# Tuning a minibinder against cysteine desulfurase

The binder covers a largely helical surface near the C-terminus of cysteine desulfurase, where hydrophobic side chains lie among acidic and polar ones. It is a 64-residue miniprotein that presents two helices to this patch. All structures and effects on binding here come from computation, not experiment.

Target sequence: MIYLDNAATSFPKPESVYVAMDRFARTSLANPGRSGHKMALESEHALSDARHRLNRFFNGRDADRWAFTLNCTDALNMAFKGVLNDGDHVITTDLEHNSVSRPLVALAQAGRITLTRVPADAGGSIDPEAIRAAIGPKTRLIAMTHASNVLGTVQPIADVGRIAREHDLLFLVDAAQTAGAFPLDIQAANIDLLAFPGHKSLLGPTGSGALFVGPRATLRPWREGGTGGDSLTPTQPTDFPHHLEGGTPNVLGVVGLIAGLDFVEEKGVEAIHRHEQALCERLRAALVELPGFELFGHADPARRVSALSFRCEVLAAPELAGLLDQSFNIAVRPGLHCAPYIHKALGTAPDGLVRVSPGAFNTEADIDHLVDALKQITGTV

Starting binder: MRLVKRLPDETPEERRERRREAVEELAERIREYRRERGLDPDSALSFLYRLLDRFDEEDAEAER

The two are predicted to dock like this:
Amino acid sequence: MIYLDNAATSFPKPESVYVAMDRFARTSLANPGRSGHKMALESEHALSDARHRLNRFFNGRDADRWAFTLNCTDALNMAFKGVLNDGDHVITTDLEHNSVSRPLVALAQAGRITLTRVPADAGGSIDPEAIRAAIGPKTRLIAMTHASNVLGTVQPIADVGRIAREHDLLFLVDAAQTAGAFPLDIQAANIDLLAFPGHKSLLGPTGSGALFVGPRATLRPWREGGTGGDSLTPTQPTDFPHHLEGGTPNVLGVVGLIAGLDFVEEKGVEAIHRHEQALCERLRAALVELPGFELFGHADPARRVSALSFRCEVLAAPELAGLLDQSFNIAVRPGLHCAPYIHKALGTAPDGLVRVSPGAFNTEADIDHLVDALKQITGTV
Amino acid sequence: MRLVKRLPDETPEERRERRREAVEELAERIREYRRERGLDPDSALSFLYRLLDRFDEEDAEAER
Repeated sequence: MIYLDNAATSFPKPESVYVAMDRFARTSLANPGRSGHKMALESEHALSDARHRLNRFFNGRDADRWAFTLNCTDALNMAFKGVLNDGDHVITTDLEHNSVSRPLVALAQAGRITLTRVPADAGGSIDPEAIRAAIGPKTRLIAMTHASNVLGTVQPIADVGRIAREHDLLFLVDAAQTAGAFPLDIQAANIDLLAFPGHKSLLGPTGSGALFVGPRATLRPWREGGTGGDSLTPTQPTDFPHHLEGGTPNVLGVVGLIAGLDFVEEKGVEAIHRHEQALCERLRAALVELPGFELFGHADPARRVSALSFRCEVLAAPELAGLLDQSFNIAVRPGLHCAPYIHKALGTAPDGLVRVSPGAFNTEADIDHLVDALKQITGTV
Repeated sequence: MRLVKRLPDETPEERRERRREAVEELAERIREYRRERGLDPDSALSFLYRLLDRFDEEDAEAER
């Protein structure tokens, strides 16, 4: 199987991720706690170390202000439902994944907030001045993806973060497509809330994710329950890191996530980005020469993460992807990629596009095999 | 033959014959592609033939 669906989840993981998770599960995995036995203490240290590692990697100000989550969707719901008040106005974009759009639309339909959605241009870029123009007297939050999971186009989040800071707004970034694959600096972009999954470019397992909560953001509790800390206080603790935690955390998933982060740091985010960008460019250059393919996204490969989307005049996206999978043993992702607004804007709904997303372990040979399969399917041999 | 759902100025019979011929040509290319990669060349053709059948069914529905 040639696997080119890394924008949905990364595969394979580095061998060190499998080894670290298996070893920890067999030797040290316990319910974490500061005053427990050696295994409980080691599990607590794994969480604490992970917070420090994420804080250093993303240049956060306070390692305690990291919450571990089930995934990015969990982190985004925690952020939106924790920070927004009745009457708030939120600015978002056409590029967003349903994990951003659905909680906001649900709140807006319930009459609790108002929502403005700024359109992307044809290349998948948001104009920061269009965001500024949408600011009103009730505006509290700007929420946007760092990069489109459909088009790969990286957004000018530093410019948007500056605008948010100038107007005393909170800035939330969905980093699902950039965490581990593209440089990201919480302080440089004035990010108040950062959400990402562990299982994409950070190369951790499914069931892992994180939310960073900056000092300007005050969140109501999301889950309320046991935290492994102050048991006598009758309500959820207000101190980080426990404030947004509840129940036994996924220590094993966090161990795997940090092993993935180790690999990312060793290879270097810039090197991973260049590798994935080169593979996407190899595919794009080949598809431009093939009749009947329509490519979407920014023309400059330096402006994209590892997602290249296209359609074919011969077969609709689900049919093409099904044939690639079943007959050619190549995994790609068809459809709307849980991002319906950009597909509507592009005129690609309801069939959507085929998305190809090379990862850190993909090769030029994988791309060449895909191109050959596409030639066979369309008869351009 | 190219596997294209529809072309202009085809009769329904011409369309079905073209698509069938294109599917048989593609099936042979799939067999060769899989053989070269050490995969079973014959086990992966059912999706392709189901796709052809679905196209014919859609045409029949449109003519009703």

Initially, the binder's first helix lies across target residues S327, F328 and the stretch from H369 to I377, while its second covers L315 to Q326. Residue numbers above 64 always belong to the target. Each candidate is built from, and compared with, the best design so far, called the template.

## E36->R

With E36->R, the binder's predicted hold on the target tightens greatly. The glutamate, on the first helix, has no stable partner, whereas the arginine forms a salt bridge with D372. Replacing a negative charge with a positive one beside this carboxylate plausibly explains the gain.

Other contacts shift too. Binder R37 gives up its own bridge to D372 and meets target I2, binder L3 and R54 settle against L315 and E319 respectively, and binder L26 leaves I377. This candidate becomes the template.

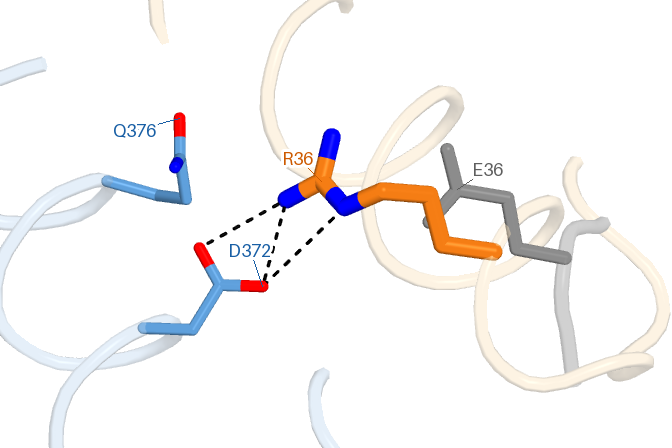
E36->R with target D372 and Q376, showing the old side chain in gray, the new one in orange and target residues in blue. These views use one predicted model apiece and draw its polar contacts as dashes; the discussion ignores those that don't recur across predictions.

## Y33->F

The Y33->F variant's computed affinity drops sharply. In the template, this first-helix tyrosine lies against F328, H369, D372, A373 and Q376 and hydrogen-bonds to the H369 backbone. Phenylalanine still touches F328, D372 and A373 but loses the rest, and binder R37 swings from target I2 back to D372. Since only a hydroxyl is removed, that group probably anchors the ring. Tyrosine stays.

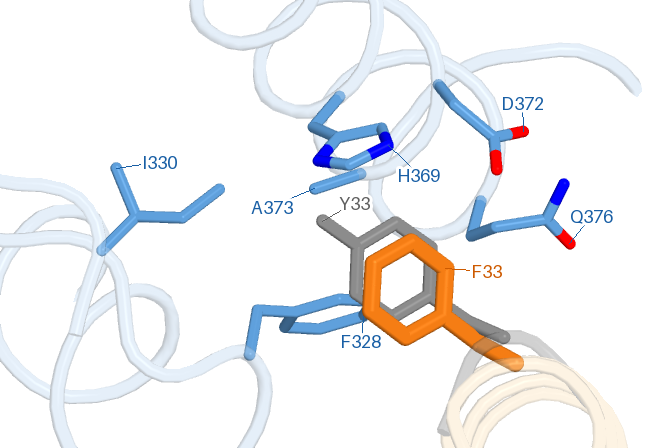
Y33->F with target F328, I330, H369, D372, A373 and Q376.

## Y33->Q + R54->A

Per the model, Y33->Q + R54->A probably lowers affinity a great deal. No reliable binding arrangement emerges, so new contacts cannot be read. Glutamine can hydrogen-bond but lacks the tyrosine's broad ring, and alanine cannot reproduce the second-helix salt bridge from R54 to E319. Either loss could contribute, and the template stands.

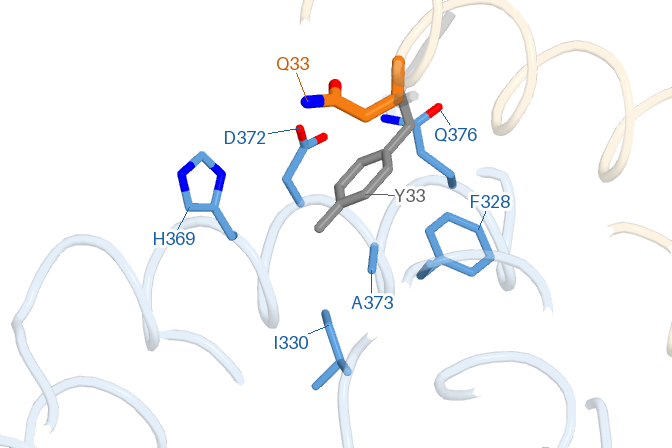
Y33->Q, with the variant laid onto the template's pose, near target F328, H369 and D372.

## L3->E + Y33->M

For L3->E + Y33->M, predicted binding is far weaker than the template's, and the binder's placement is again uncertain. Glutamate puts a charge where the N-terminal loop offered leucine to L315. Methionine is hydrophobic but has neither ring nor hydroxyl. That fits a need for tyrosine at 33, although the two effects cannot be separated. Neither change is kept.

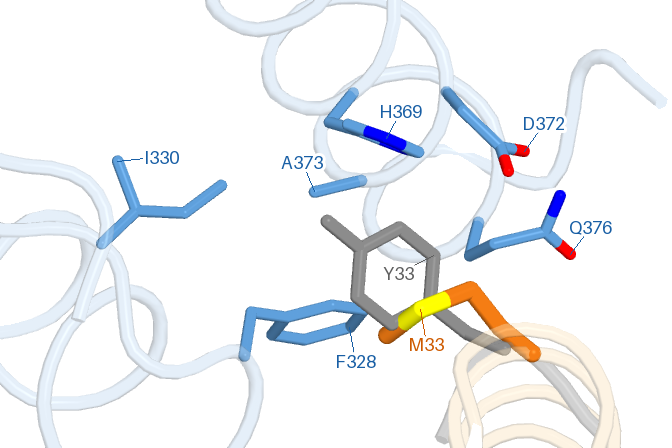
Y33->M, superposed on the template's pose, near target F328, H369 and A373.

## R29->W + R36->Q

R29->W + R36->Q, both in the first helix, strongly disfavors binding in the model. In the template, R29 lies along Q376 and hydrogen-bonds to its backbone, while R36 pairs with D372. The candidate has no dependable pose, but a rigid indole and a neutral amide seem poor substitutes for long, charged donors. Both arginines remain.

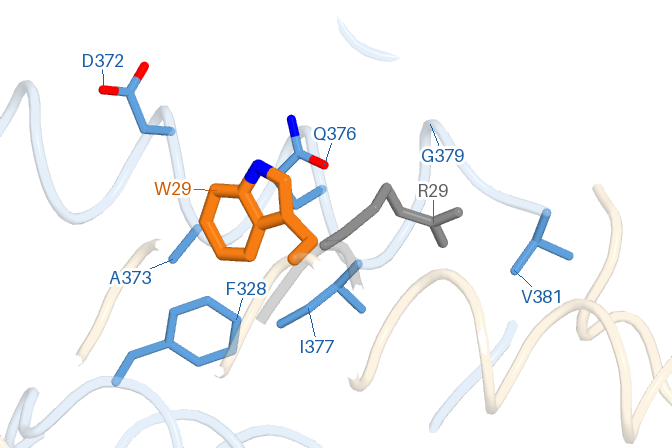
R29->W with nearby target residues, including F328, Q376 and I377.

## R54->N

With R54->N, the modelled hold is essentially unchanged. Arginine rests against E319 and forms a salt bridge, while the shorter asparagine makes no lasting target contact. The bridge apparently adds little, perhaps because water competes for both charges. The template keeps R54.

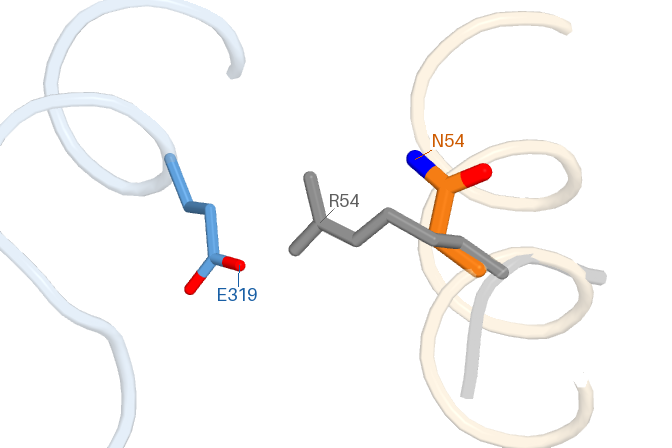
R54->N with target E319.

## Y33->D + R37->Y

The Y33->D + R37->Y variant's predicted affinity falls steeply, and it finds no convincing pose. Aspartate removes the ring at 33 and would bring negative charge close to D372. Tyrosine replaces a first-helix arginine that touches target I2 and H369 and hydrogen-bonds to the F328 backbone. Given how position 33 responds even to phenylalanine, this says little about tyrosine at 37. The pair is dropped.

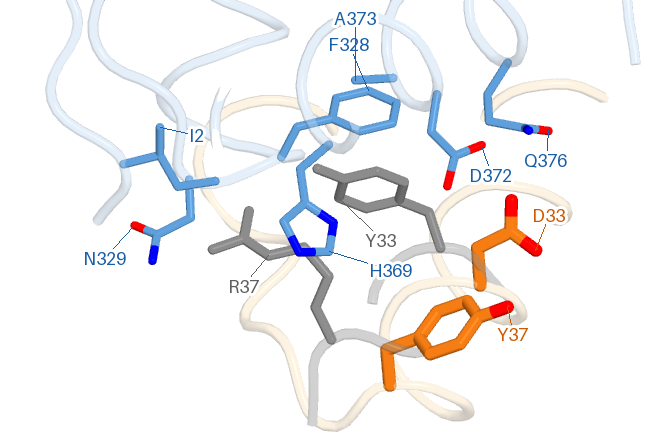
Y33->D + R37->Y, laid onto the template's pose, near target I2, F328, H369 and D372.

## L3->Y + R29->L

According to the model, L3->Y + R29->L probably reduces affinity. The binder adopts a different pose. Its residue 3 leaves L315 to lie against Q326, with a backbone hydrogen bond, and its residue 29 moves from Q376 to E319. Leucine cannot make the arginine's side-chain hydrogen bond, which may help release the original arrangement, but neither change is tested alone. The template stays.

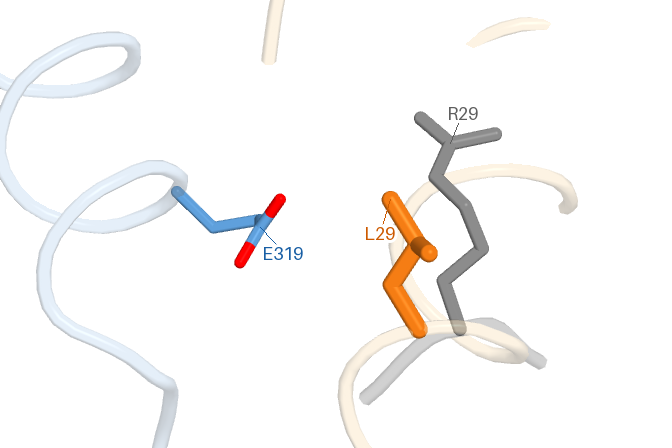
R29->L beside target E319, with the old binder laid onto the new pose.

## I30->Q + R37->W

Computed binding of I30->Q + R37->W is much weaker than the template's, with no trustworthy placement. I30, in the first helix, normally covers S327 and F328, and a polar amide probably suits that aromatic neighbor less well. Tryptophan at 37 adds bulk where arginine bonds to the F328 backbone. Either could be responsible, and both are discarded.

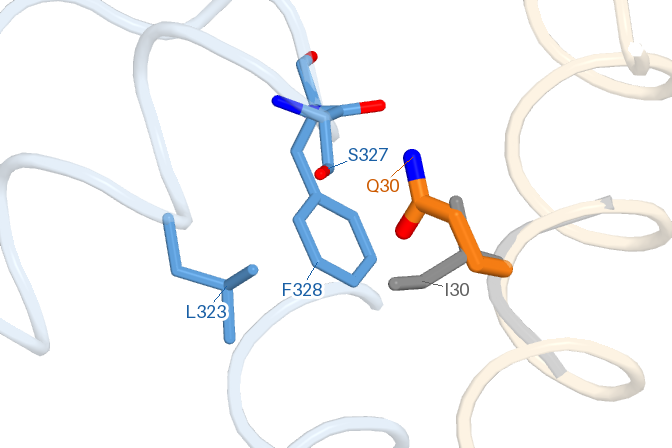
I30->Q, superposed on the template's pose, with target L323, S327 and F328.

## R36->F + A44->R

R36->F + A44->R is predicted to disfavor binding heavily. Phenylalanine loses the salt bridge to D372 and finds no regular partner. Binder residue 44, in the loop between the helices, originally makes a backbone hydrogen bond to S327. As arginine, in a different pose, it pairs with D372 and touches Q376. Supplying the charge from elsewhere does not appear to compensate, so the template is retained.

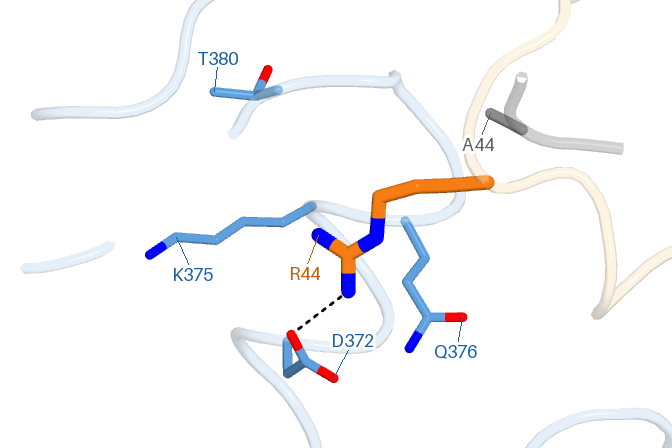
A44->R near target D372, K375 and Q376, with the old binder laid onto the new pose.

## R37->Y + F55->W

With R37->Y + F55->W, the predicted hold tightens. Residue 37 gives up target I2 and the F328 backbone, instead lying against H369 and D372 and hydrogen-bonding to the latter. On the second helix, tryptophan preserves the phenylalanine's contacts with L315 and E319 and adds a hydrogen bond to E319.

Both new rings offer a donor to a carboxylate, a plausible benefit, though the credit cannot be divided. Binder V4 also gains V314, while binder L3 and R54 lose their partners. The improvement suggests that aspartate at 33 was the liability when Y37 appeared before. This is the new template.

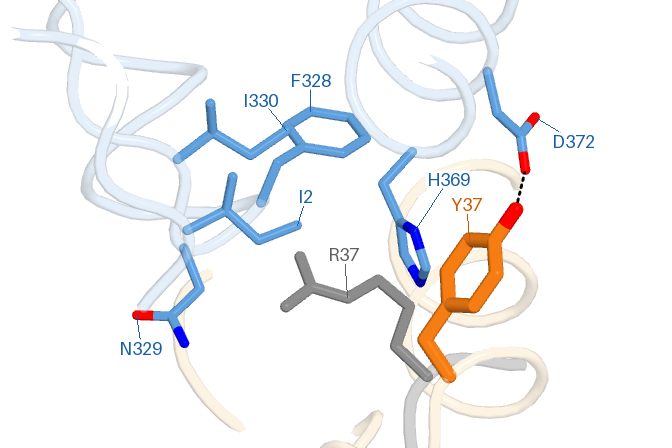
R37->Y with target residues including F328, H369 and D372.

## R2->P + A44->G

The R2->P + A44->G variant's computed affinity increases. In the N-terminal loop, proline forfeits a salt bridge with E313 and only grazes T378. Glycine keeps the backbone hydrogen bond from 44 to S327. Elsewhere, binder L39 meets N329 and binder R54 regains its bridge to E319. The changed residues' own contacts do not explain the gain, though altered loop flexibility might. Both changes are carried forward.

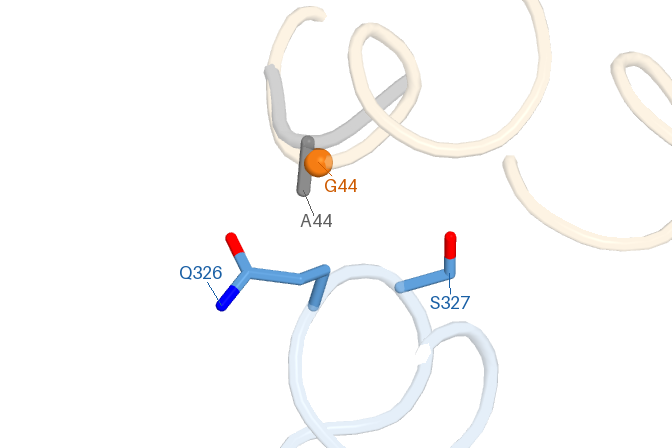
A44->G with target Q326 and S327.

## R29->E + Y37->F

The model suggests that R29->E + Y37->F lowers affinity substantially. Reversing the charge at 29 removes the donor to the Q376 backbone, and phenylalanine lacks the hydroxyl for D372. The binder shifts, leaving its E29 near the similarly charged E319 and its F37 against P291, G292 and E313. Losing both polar anchors may be what displaces it. The template is unchanged.

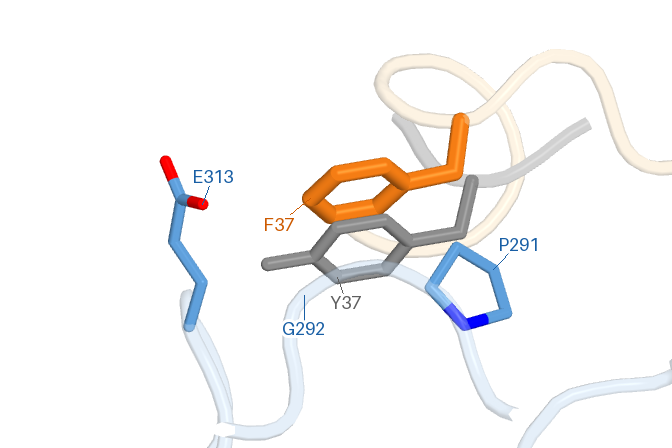
Y37->F near target P291, G292 and E313, with the old binder laid onto the new pose.

## P2->A + L48->R

Predicted binding of P2->A + L48->R is far below the template's. Residue 2 stays marginal, brushing E313 and V314 instead of T378. On the second helix, L48 had rested on L323, whereas arginine has no consistent contact.

Binder V4, L39 and F47 lose V314, N329 and G322 respectively. Binder R50 gains a hydrogen bond to Q326, but binder E58 approaches the like charge of E319. Disrupted hydrophobic packing is the likelier cause, though not isolated, and neither change is adopted.

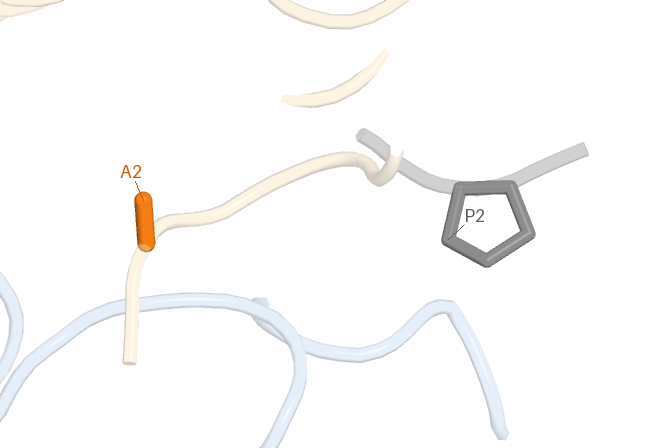
P2->A, with the old binder laid onto the new pose and no target residue close enough to draw.

## The resulting design

The best design carries R2->P + E36->R + R37->Y + A44->G + F55->W. It is predicted to bind far better than the starting binder, with a confidently modelled interface.

Final binder: MPLVKRLPDETPEERRERRREAVEELAERIREYRRRYGLDPDSGLSFLYRLLDRWDEEDAEAER

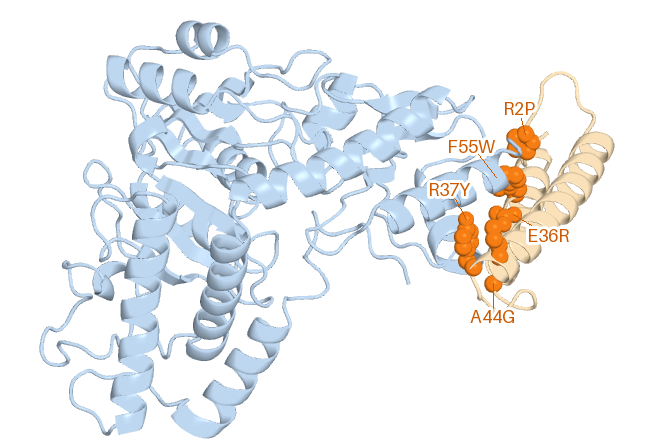
The final complex, with the target pale blue, the binder pale orange and side chains that differ from the start as orange spheres.

## What this target wants

The predictions favor a first helix that combines packing with hydrogen-bond donors. The clearest preferences, each from a single change, are tyrosine at 33, covering F328 and reaching the H369 backbone, and arginine at 36, facing D372. Paired changes support arginine at 29 for the Q376 backbone, a hydrophobic side chain at 30 and tyrosine at 37.

In the connecting loop, a small residue at 44 preserves the backbone bond to S327. On the second helix, the favored design sets F47 and L48 against L323, with W55 covering L315 and donating to E319. The salt bridge from R54 appears dispensable.

The models argue against replacing Y33, even with phenylalanine. Less conclusively, they also discourage acidic residues facing D372, removal of the donor at 29, and polar or charged side chains at 30 and 48.